# Shaping a minibinder against a Clostridium tyrosine kinase

The target is a CpsD/CapB family tyrosine-protein kinase from Clostridium, possibly one domain of the full protein. Its site combines a beta strand with neighbouring helices and loops.

Target sequence: MLRSVSKIKNLKFKVVEQFRGLRTNIEFSSLGYEVKSIVVTSSKPFEGKSTIVSNLAVTMTSSGKRVVIVDCNFRRPTIHTMFSLSNSKGLTNILLQGRKIEDTVIKTCIPNLYVIPSGPLNPNSSELLGSIKMKEILNELTNDFDMVLIDAPSVLYISDAQILSALAQGTIIVTAYGKLDKNELLSSKEKIENVGGKILGVVINKIPNINNSNHGDCYKQKIEK

Starting 85-residue minibinder: MSEEERRKLKKKIKKELKKVLKKYPEYLSEIEVHIGKDGGILIILYVSDDTSLERFLEIVDEVEKVLKEVSGKPPDGFFLFIRLR

Structure prediction before any mutation:
């Protein structure tokens, strides 16, 4: 627990200007409509997408936005770990058991930053991502928050991110620079576009150790002011 | 890195990128460069929505080449965000 807080401080300070640039570009890129929901995915696992999601979310709250991260990576959820939160209740409980969104959203120790964890893994969870219920959840979140960031699994091997990209207003593909593969990126782009997903762009990351970020313990952060 | 050093590096990166990227009609002639006090770099480029993947990857390779040529700094990594318009 205490080591996690130390890591968060170090990573946050090292990349703050980069994430501020990313936030400003996303917020002030005039496209004729407001983007309030963004799926963040990758071609393959372990390309840094959850770290990009979490740091972008934190940075957006510093501009005064209310931000919620929805962890849709049911098989390898990491968002709850990054914010030292329980994963005992989450999106699977809303989808499968009718739990209310307001009872499931967790306020983090970072002001204006909220998380819906994935929840316990259930074999039927992925099938419900294309459901009317998921569409209703996303609609409610975009009404209640200024930005909904969706941490999706990689797009090449299962359809979850593809399905989510059809529901969200934009999609960002993250790839690690050393893992950039022409055919994999093409396949990822095609899968998203084939369902009407809007690709905002591709983030190519060559920052070492970005996957080790953690946003800390709320108790530790309050004491340390 | 001092603010003056960051400003000079930013201008040099922008100048070199504009020079090498102008041969690509898909490049929409907009570049943002952000450099943190730690020396970390974010490049934001805009390319047309219909850019072929082959051309997209050529642009990525050109950016990395420019960063290697103009950077005399310790390796601290970079982000490249290529927006589709």
């Amino acid at each position: 627990m205490l080591r996690s807080v130390s890591k968060i401080k170090n990573l946050k300070f090292k990349v703050v200007e980069q994430f501020r640039g990313l936030r400003t570009n996303i917020e002030f890129s005039s496209l004729g409509y407001e983007v309030k929901s963004i799926v963040v995915t990758s071609s393959k696992p372990f390309e840094g997408k959850s770290t990009i999601v979490s740091n972008l979310a934190v940075t957006m709250t510093s501009s005064g936005k209310r931000v919620v991260i929805v962890d849709c990576n049911f098989r390898r959820p990491t968002i709850h770990t990054m914010f030292s939160l329980s994963n005992s209740k989450g999106l699977t409980n809303i989808l499968l058991q009718g739990r209310k969104i307001e009872d499931t959203v967790i306020k983090t120790c970072i002001p204006n930053l909220y998380v819906i964890p994935s929840g316990p893994l259930n074999p039927n969870s992925s099938e419900l991502l294309g459901s009317i219920k998921m569409k209703e959840i996303l609609n409610e979140l975009t009404n209640d928050f200024d930005m909904v960031l969706i941490d999706a699994p990689s797009v090449l091997y299962i359809s979850d991110a593809q399905i989510l990209s059809a529901l969200a207003q934009g999609t960002i593909i993250v790839t690690a620079y050393g893992k950039l593969d022409k055919n994999e990126l093409l396949s990822s782009k095609e899968k998203i576009e084939n369902v009407g997903g809007k690709i905002l762009g591709v983030v190519i990351n060559k920052i070492p150790n970005i996957n080790n970020s953690n946003h800390g313990d709320c108790y530790k952060q309050k004491i340390e002011k | 890195m001092s603010e003056e050093e960051r400003r000079k590096l930013k201008k040099k990166i922008k100048k070199e990128l504009k020079k090498v990227l102008k041969k690509y009609p898909e490049y929409l002639s907009e570049i943002e460069v952000h450099i943190g006090k730690d020396g970390g770099i974010l490049i934001i480029l805009y390319v047309s929505d219909d850019t072929s993947l082959e051309r997209f990857l050529e642009i990525v390779d050109e950016v990395e080449k420019v960063l290697k040529e103009v950077s005399g700094k310790p390796p601290d990594g970079f982000f490249l965000f290529i927006r589709l318009r």

The binder's third strand pairs with the target backbone from Leu200 to Lys206. Its other strands face the target helix bearing Gln18, Leu22 and Asn25, while its second helix lies against Tyr177, Leu185 and Leu186. Every structure here is computed, and every gain, loss or tie is an estimate, not a measurement.

## Trial 1: Ile41, Phe78, Phe79 and Ile82

The binder takes valine in place of Ile41, leucine in place of both Phe78 and Phe79, and phenylalanine in place of Ile82. It ranks far better than the start and becomes the running best.

Leu78 keeps the old contacts with the target's Tyr177 and Lys206. Leu79 still reaches target Phe19 and Ile52, while Phe82 adds packing against target Ile204. Position 41 only grazes the target either way. Binder Gly77 also gains a backbone hydrogen bond to target Lys206. Redistributing bulk may seat the strand better, but no single substitution can take the credit.

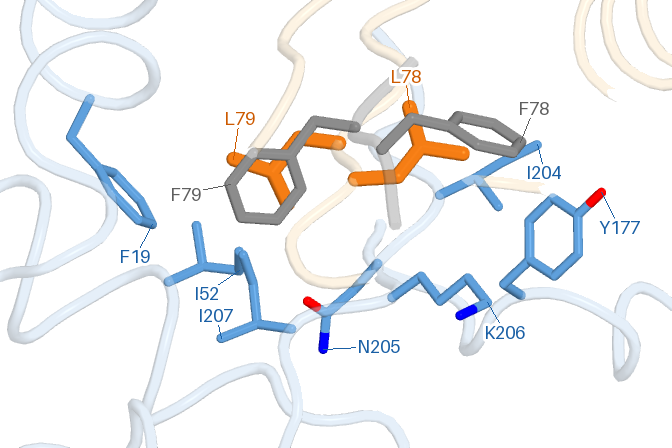
Leucine in place of Phe78 and Phe79 near target Phe19, Ile52, Tyr177 and Lys206, with old side chains gray, new ones orange and target residues blue. Throughout, dashed lines are the polar contacts of just the one model drawn; the description keeps to bonds found in a majority of the models.

## Trial 2: Leu53, Pro74, Asp76 and Leu84

This trial puts isoleucine in place of Leu53, glutamine in place of Pro74, isoleucine in place of Asp76 and threonine in place of Leu84. Predicted binding is far weaker.

Ile53 touches the same target residues as leucine. In the binder's loop, however, Pro74's packing on target Tyr177 and Lys206 disappears, as does Asp76's salt bridge to Lys206. Thr84 trades nonpolar packing near target Ile199 for hydrogen bonds to the backbone there. Any of these changes could contribute.

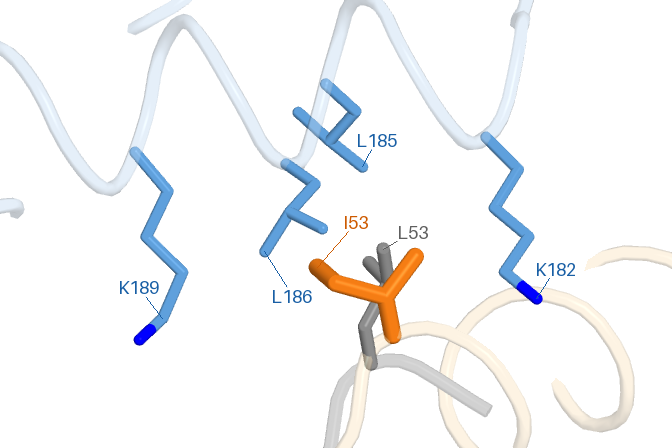
Isoleucine in place of Leu53, beside target Lys182, Leu185 and Leu186.

## Trial 3: Phe81

With tyrosine in place of Phe81, on the pairing strand, the design ranks level with the running best and is not kept. Both rings lie against the target's Leu22, Asn25 and the stretch from Gly201 to Val203. The added hydroxyl seems tolerated but finds no hydrogen-bond partner on the target.

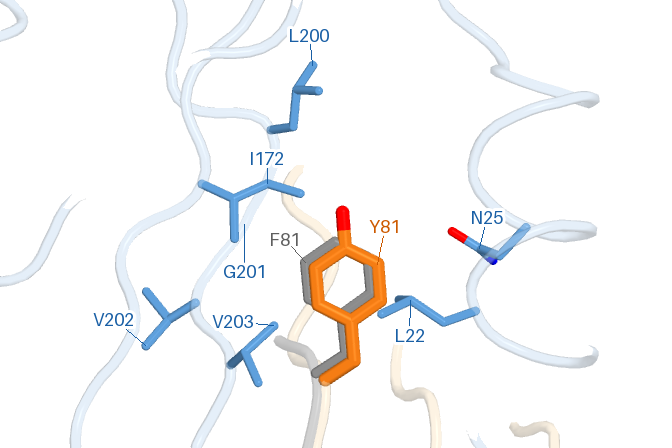
Tyrosine in place of Phe81, among target Leu22, Asn25 and Val203.

## Trial 4: Phe81

Leucine in place of Phe81 scores far below the running best. It still touches target Asn25 and Gly201 but loses Leu22, Val202 and Val203. Being hydrophobic is apparently not enough: a broad ring can span the target's helix and strand, where the shorter, branched leucine probably leaves a gap.

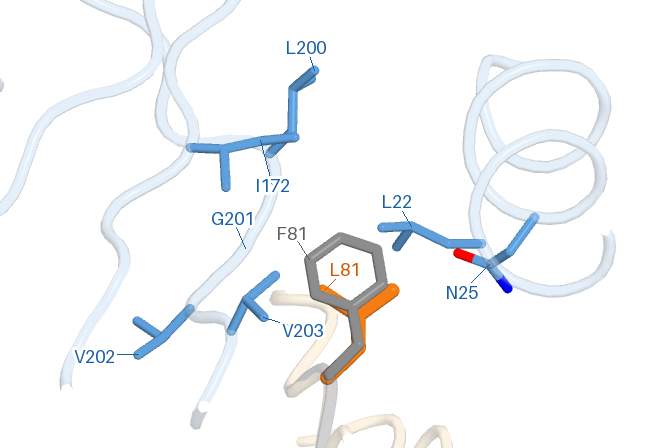
Leucine in place of Phe81, with target Leu22, Asn25, Gly201 and Val203.

## Trial 5: Leu53

Alanine in place of Leu53, in the second helix, is predicted to boost binding, and this design becomes the running best.

Leucine touches the target's Lys182, Leu185 and Leu186, whereas alanine reaches only Leu186. Meanwhile, binder Leu57 picks up target Leu185, and binder Leu80 meets target Tyr177. A smaller side chain may let the helix settle more comfortably, so losing direct contacts need not be costly.

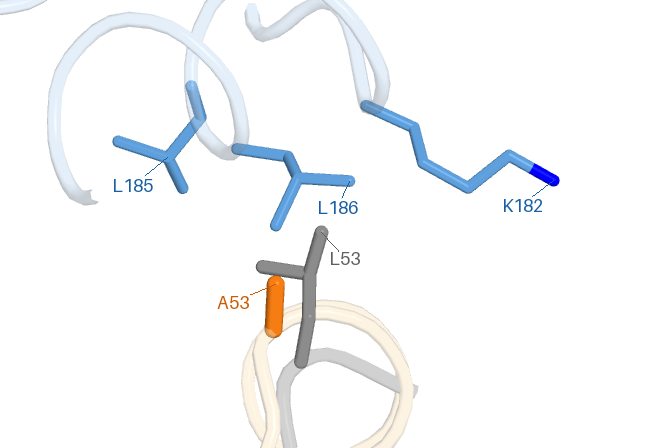
Alanine in place of Leu53, facing target Lys182, Leu185 and Leu186.

## Trial 6: Gly36

The predicted effect of serine in place of Gly36 is neutral, so glycine stays. On the binder's first strand, serine rests against target Glu17, which glycine hardly reaches. Contacts elsewhere come and go, and the extra touch brings no evident benefit.

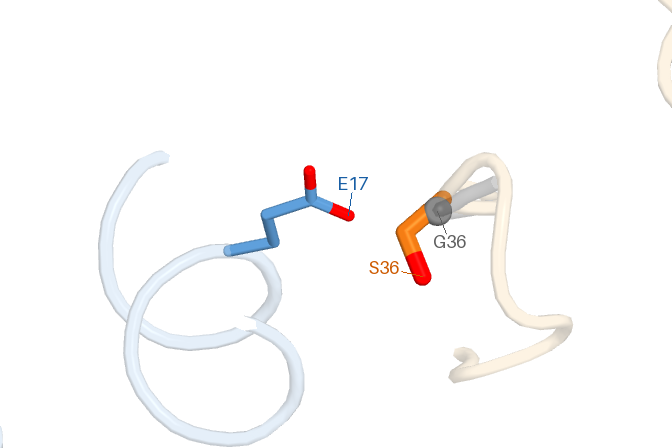
Serine in place of Gly36, next to target Glu17.

## Trial 7: Leu42

Valine in place of Leu42, on the second strand, ranks far worse. Leucine lies across the target's Gln18, Gly21 and Leu22, but valine retains only Gln18. Binder Glu32 also loses its hydrogen bond to target Asn25. Glycine leaves a hollow on a helix surface, and leucine plausibly has the length and shape to fill it.

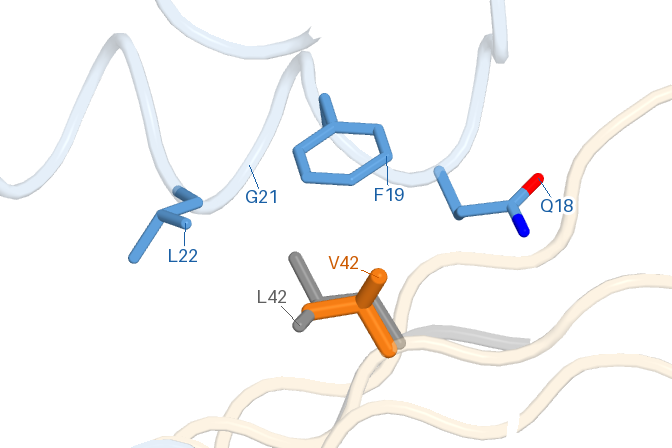
Valine in place of Leu42, opposite target Gln18, Gly21 and Leu22.

## Trial 8: Gly77

Serine in place of Gly77 scores above the running best and is carried forward.

At the start of the third strand, serine preserves glycine's backbone hydrogen bond to target Gln18, adds a side-chain bond to that residue and packs against target Pro208. Its backbone bond to target Lys206 goes, although binder Pro75 gains one. A small hydroxyl side chain seems well suited to this polar spot, and serine may also make the strand less flexible.

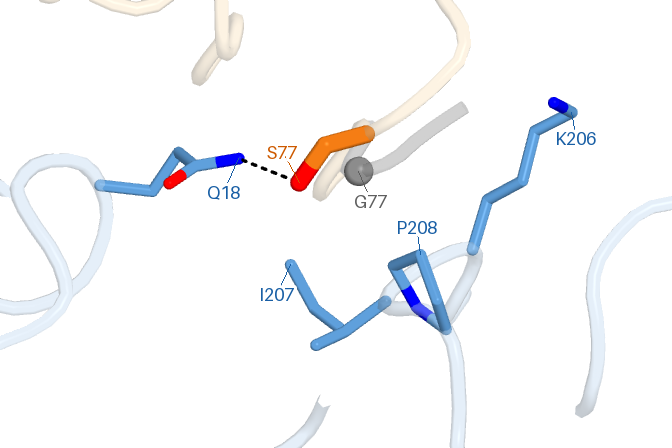
Serine in place of Gly77, near target Gln18, Lys206 and Pro208.

## Trial 9: Leu80

With valine in place of Leu80, predicted binding is weaker. The backbone hydrogen bond to target Ile204 survives, but the side-chain packing against it does not. Valine generally suits beta strands, yet here it appears too short to reach its hydrophobic partner.

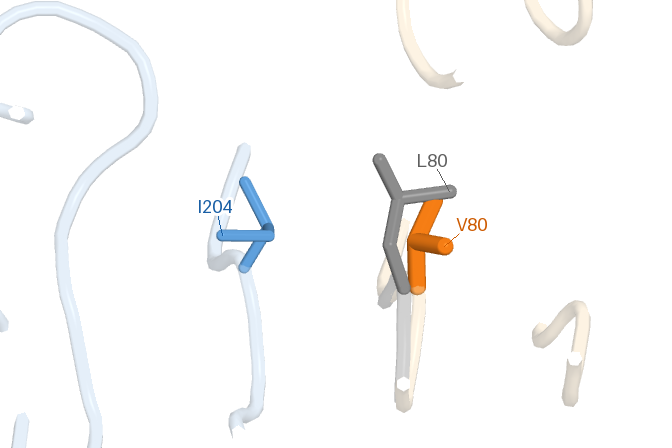
Valine in place of Leu80, alongside target Ile204.

## Trial 10: Glu64

Arginine in place of Glu64, in the second helix, is predicted to diminish binding. Glutamate packs against target Tyr177, while arginine hydrogen-bonds to it and extends to target Ile207 and Ile210. Further back along the helix, binder Ala53, Phe56 and Leu57 each lose a target partner, though other contacts form. The long side chain may be accommodated at the expense of the helix's fit.

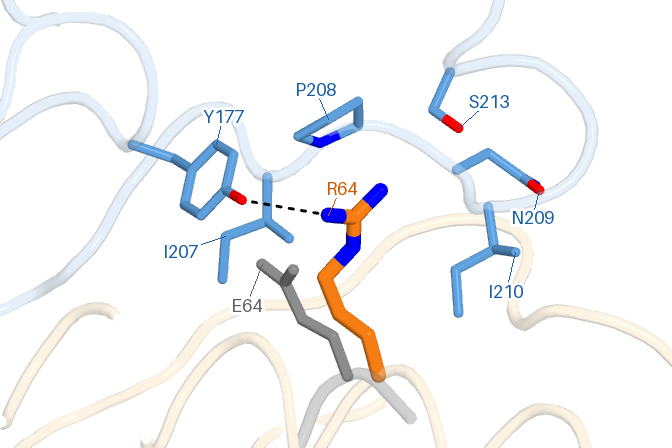
Arginine in place of Glu64 near target Tyr177, Ile207 and Ile210, with the old binder laid onto the new pose.

## Trial 11: Glu32

Glutamine in place of Glu32 leaves predicted binding about the same, and glutamate stays. This first-strand position loses its hydrogen bond to target Asn25 and now only brushes it. The bond seems dispensable, perhaps because binder Tyr46 and Arg83 also bond to Asn25.

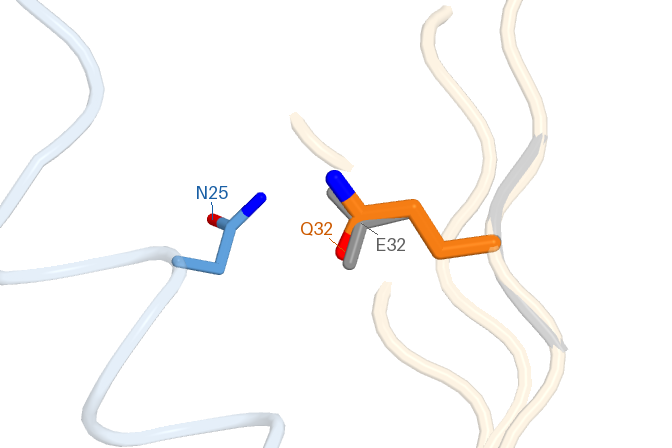
Glutamine in place of Glu32, beside target Asn25.

## Trial 12: Phe81

For methionine in place of Phe81, the predicted effect is negative. The flexible chain reaches target Leu22 and Val203 but gives up Asn25, Gly201 and Val202. Like leucine, it covers only part of the surface that either ring covers, supporting a preference for an aromatic side chain.

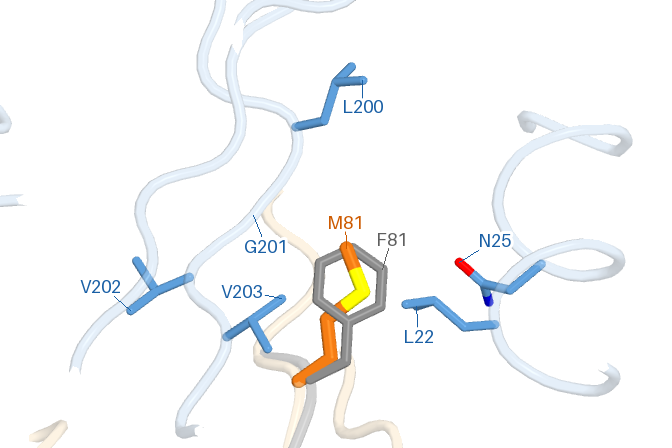
Methionine in place of Phe81, with target Leu22, Asn25 and Val203.

## Trial 13: Lys37, Phe56, Glu64 and Leu78

The binder receives serine in place of Lys37, isoleucine in place of Phe56, glutamine in place of Glu64 and methionine in place of Leu78. It ranks about even with the running best, which stands.

Ser37 drops a backbone hydrogen bond to target Glu17. Ile56 holds target Leu185 but loses Leu180 and Val202. Gln64 adds a hydrogen bond to target Tyr177, and Met78 reproduces leucine's contacts. Each substitution may be harmless, or gains and losses may cancel.

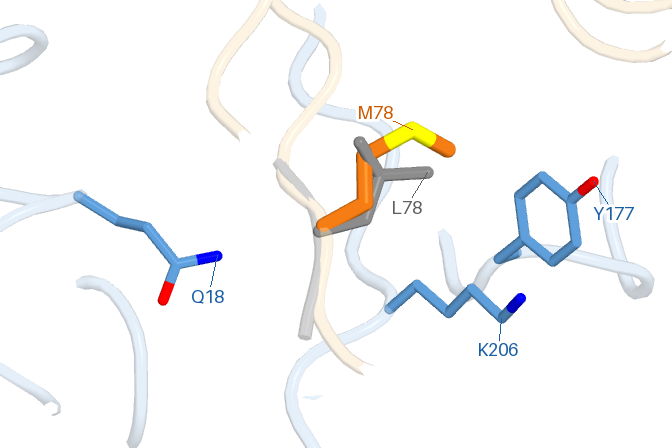
Methionine in place of Leu78, near target Tyr177 and Lys206.

## Trial 14: Lys37, Leu42, Glu54 and Leu84

Here the binder has tyrosine in place of Lys37, phenylalanine in place of Leu42, aspartate in place of Glu54 and alanine in place of Leu84. It scores far below the running best.

The binder shifts on the target. Tyr37 finds target Phe13 and Asp54 forms a salt bridge with target Lys182, but Phe42 loses target Gly21. Ala84 loses both its packing on target Ile199 and Leu200 and its backbone bond to Leu200. A poor fit at position 42 and a loosened strand end are plausible causes, though this trial cannot separate them.

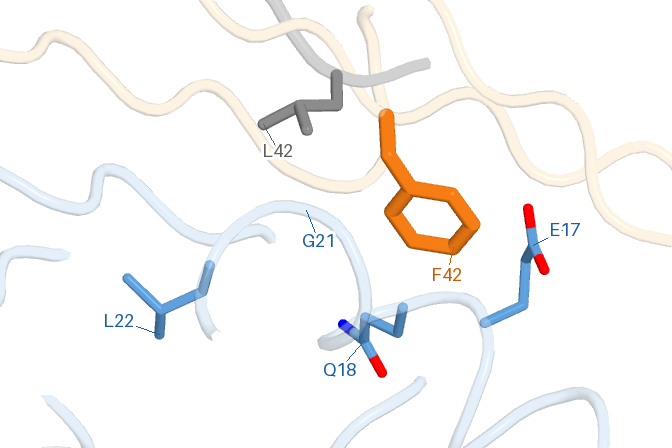
Phenylalanine in place of Leu42, opposite target Gln18, Gly21 and Leu22.

## Trial 15: Lys37

Proline in place of Lys37 makes no clear difference to the ranking and is not kept. This loop position loses its backbone hydrogen bond to target Glu17, while binder Asp38 gains contact with target Lys14. As in trial 13, the design seems to manage without that bond.

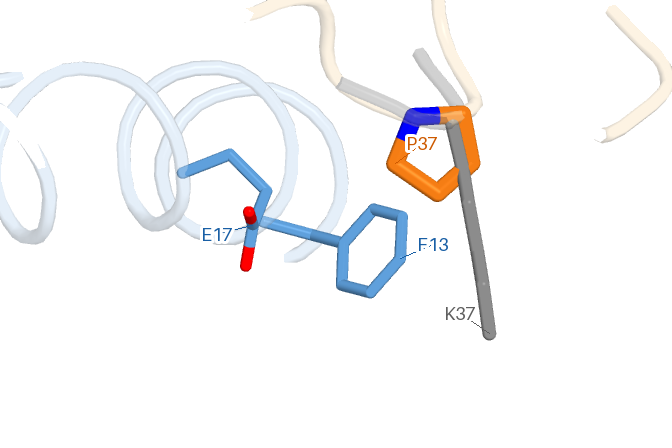
Proline in place of Lys37, near target Phe13 and Glu17.

## What this target wants

The best design comes from trial 8, carrying Val41, Ala53, Ser77, Leu78, Leu79 and Phe82. It ranks far better than the start, and its interface is predicted with confidence.

Final sequence: MSEEERRKLKKKIKKELKKVLKKYPEYLSEIEVHIGKDGGVLIILYVSDDTSAERFLEIVDEVEKVLKEVSGKPPDSLLLFFRLR

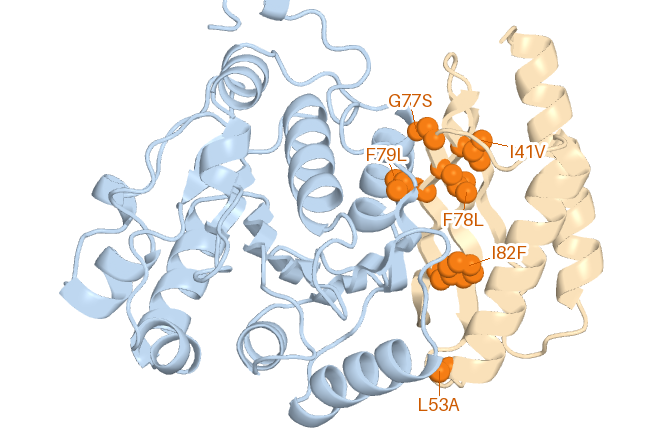
The whole final complex, with the target pale blue, the binder pale orange and side chains that differ from the start as orange spheres.

The predictions favor a binder strand paired with the target from Leu200 to Lys206 and supported by well-fitted hydrophobic side chains. Binder position 81 needs an aromatic ring spanning target Leu22 and Val203. Leucine suits position 80, against target Ile204, and position 42, over target Gln18 and Gly21. Leu78, Leu79 and Phe82 are favored as a set, together with Val41.

Small residues do well in two places: alanine at binder position 53, facing target Leu186, and serine at 77, bonding to target Gln18. Positions 32, 36 and 37 look more forgiving.

The predictions argue against leucine or methionine at binder position 81, valine at 42 or 80, and arginine at 64. Replacing Pro74, Asp76 or Leu84, or enlarging Leu42, also looks risky, although that evidence comes only from combined substitutions.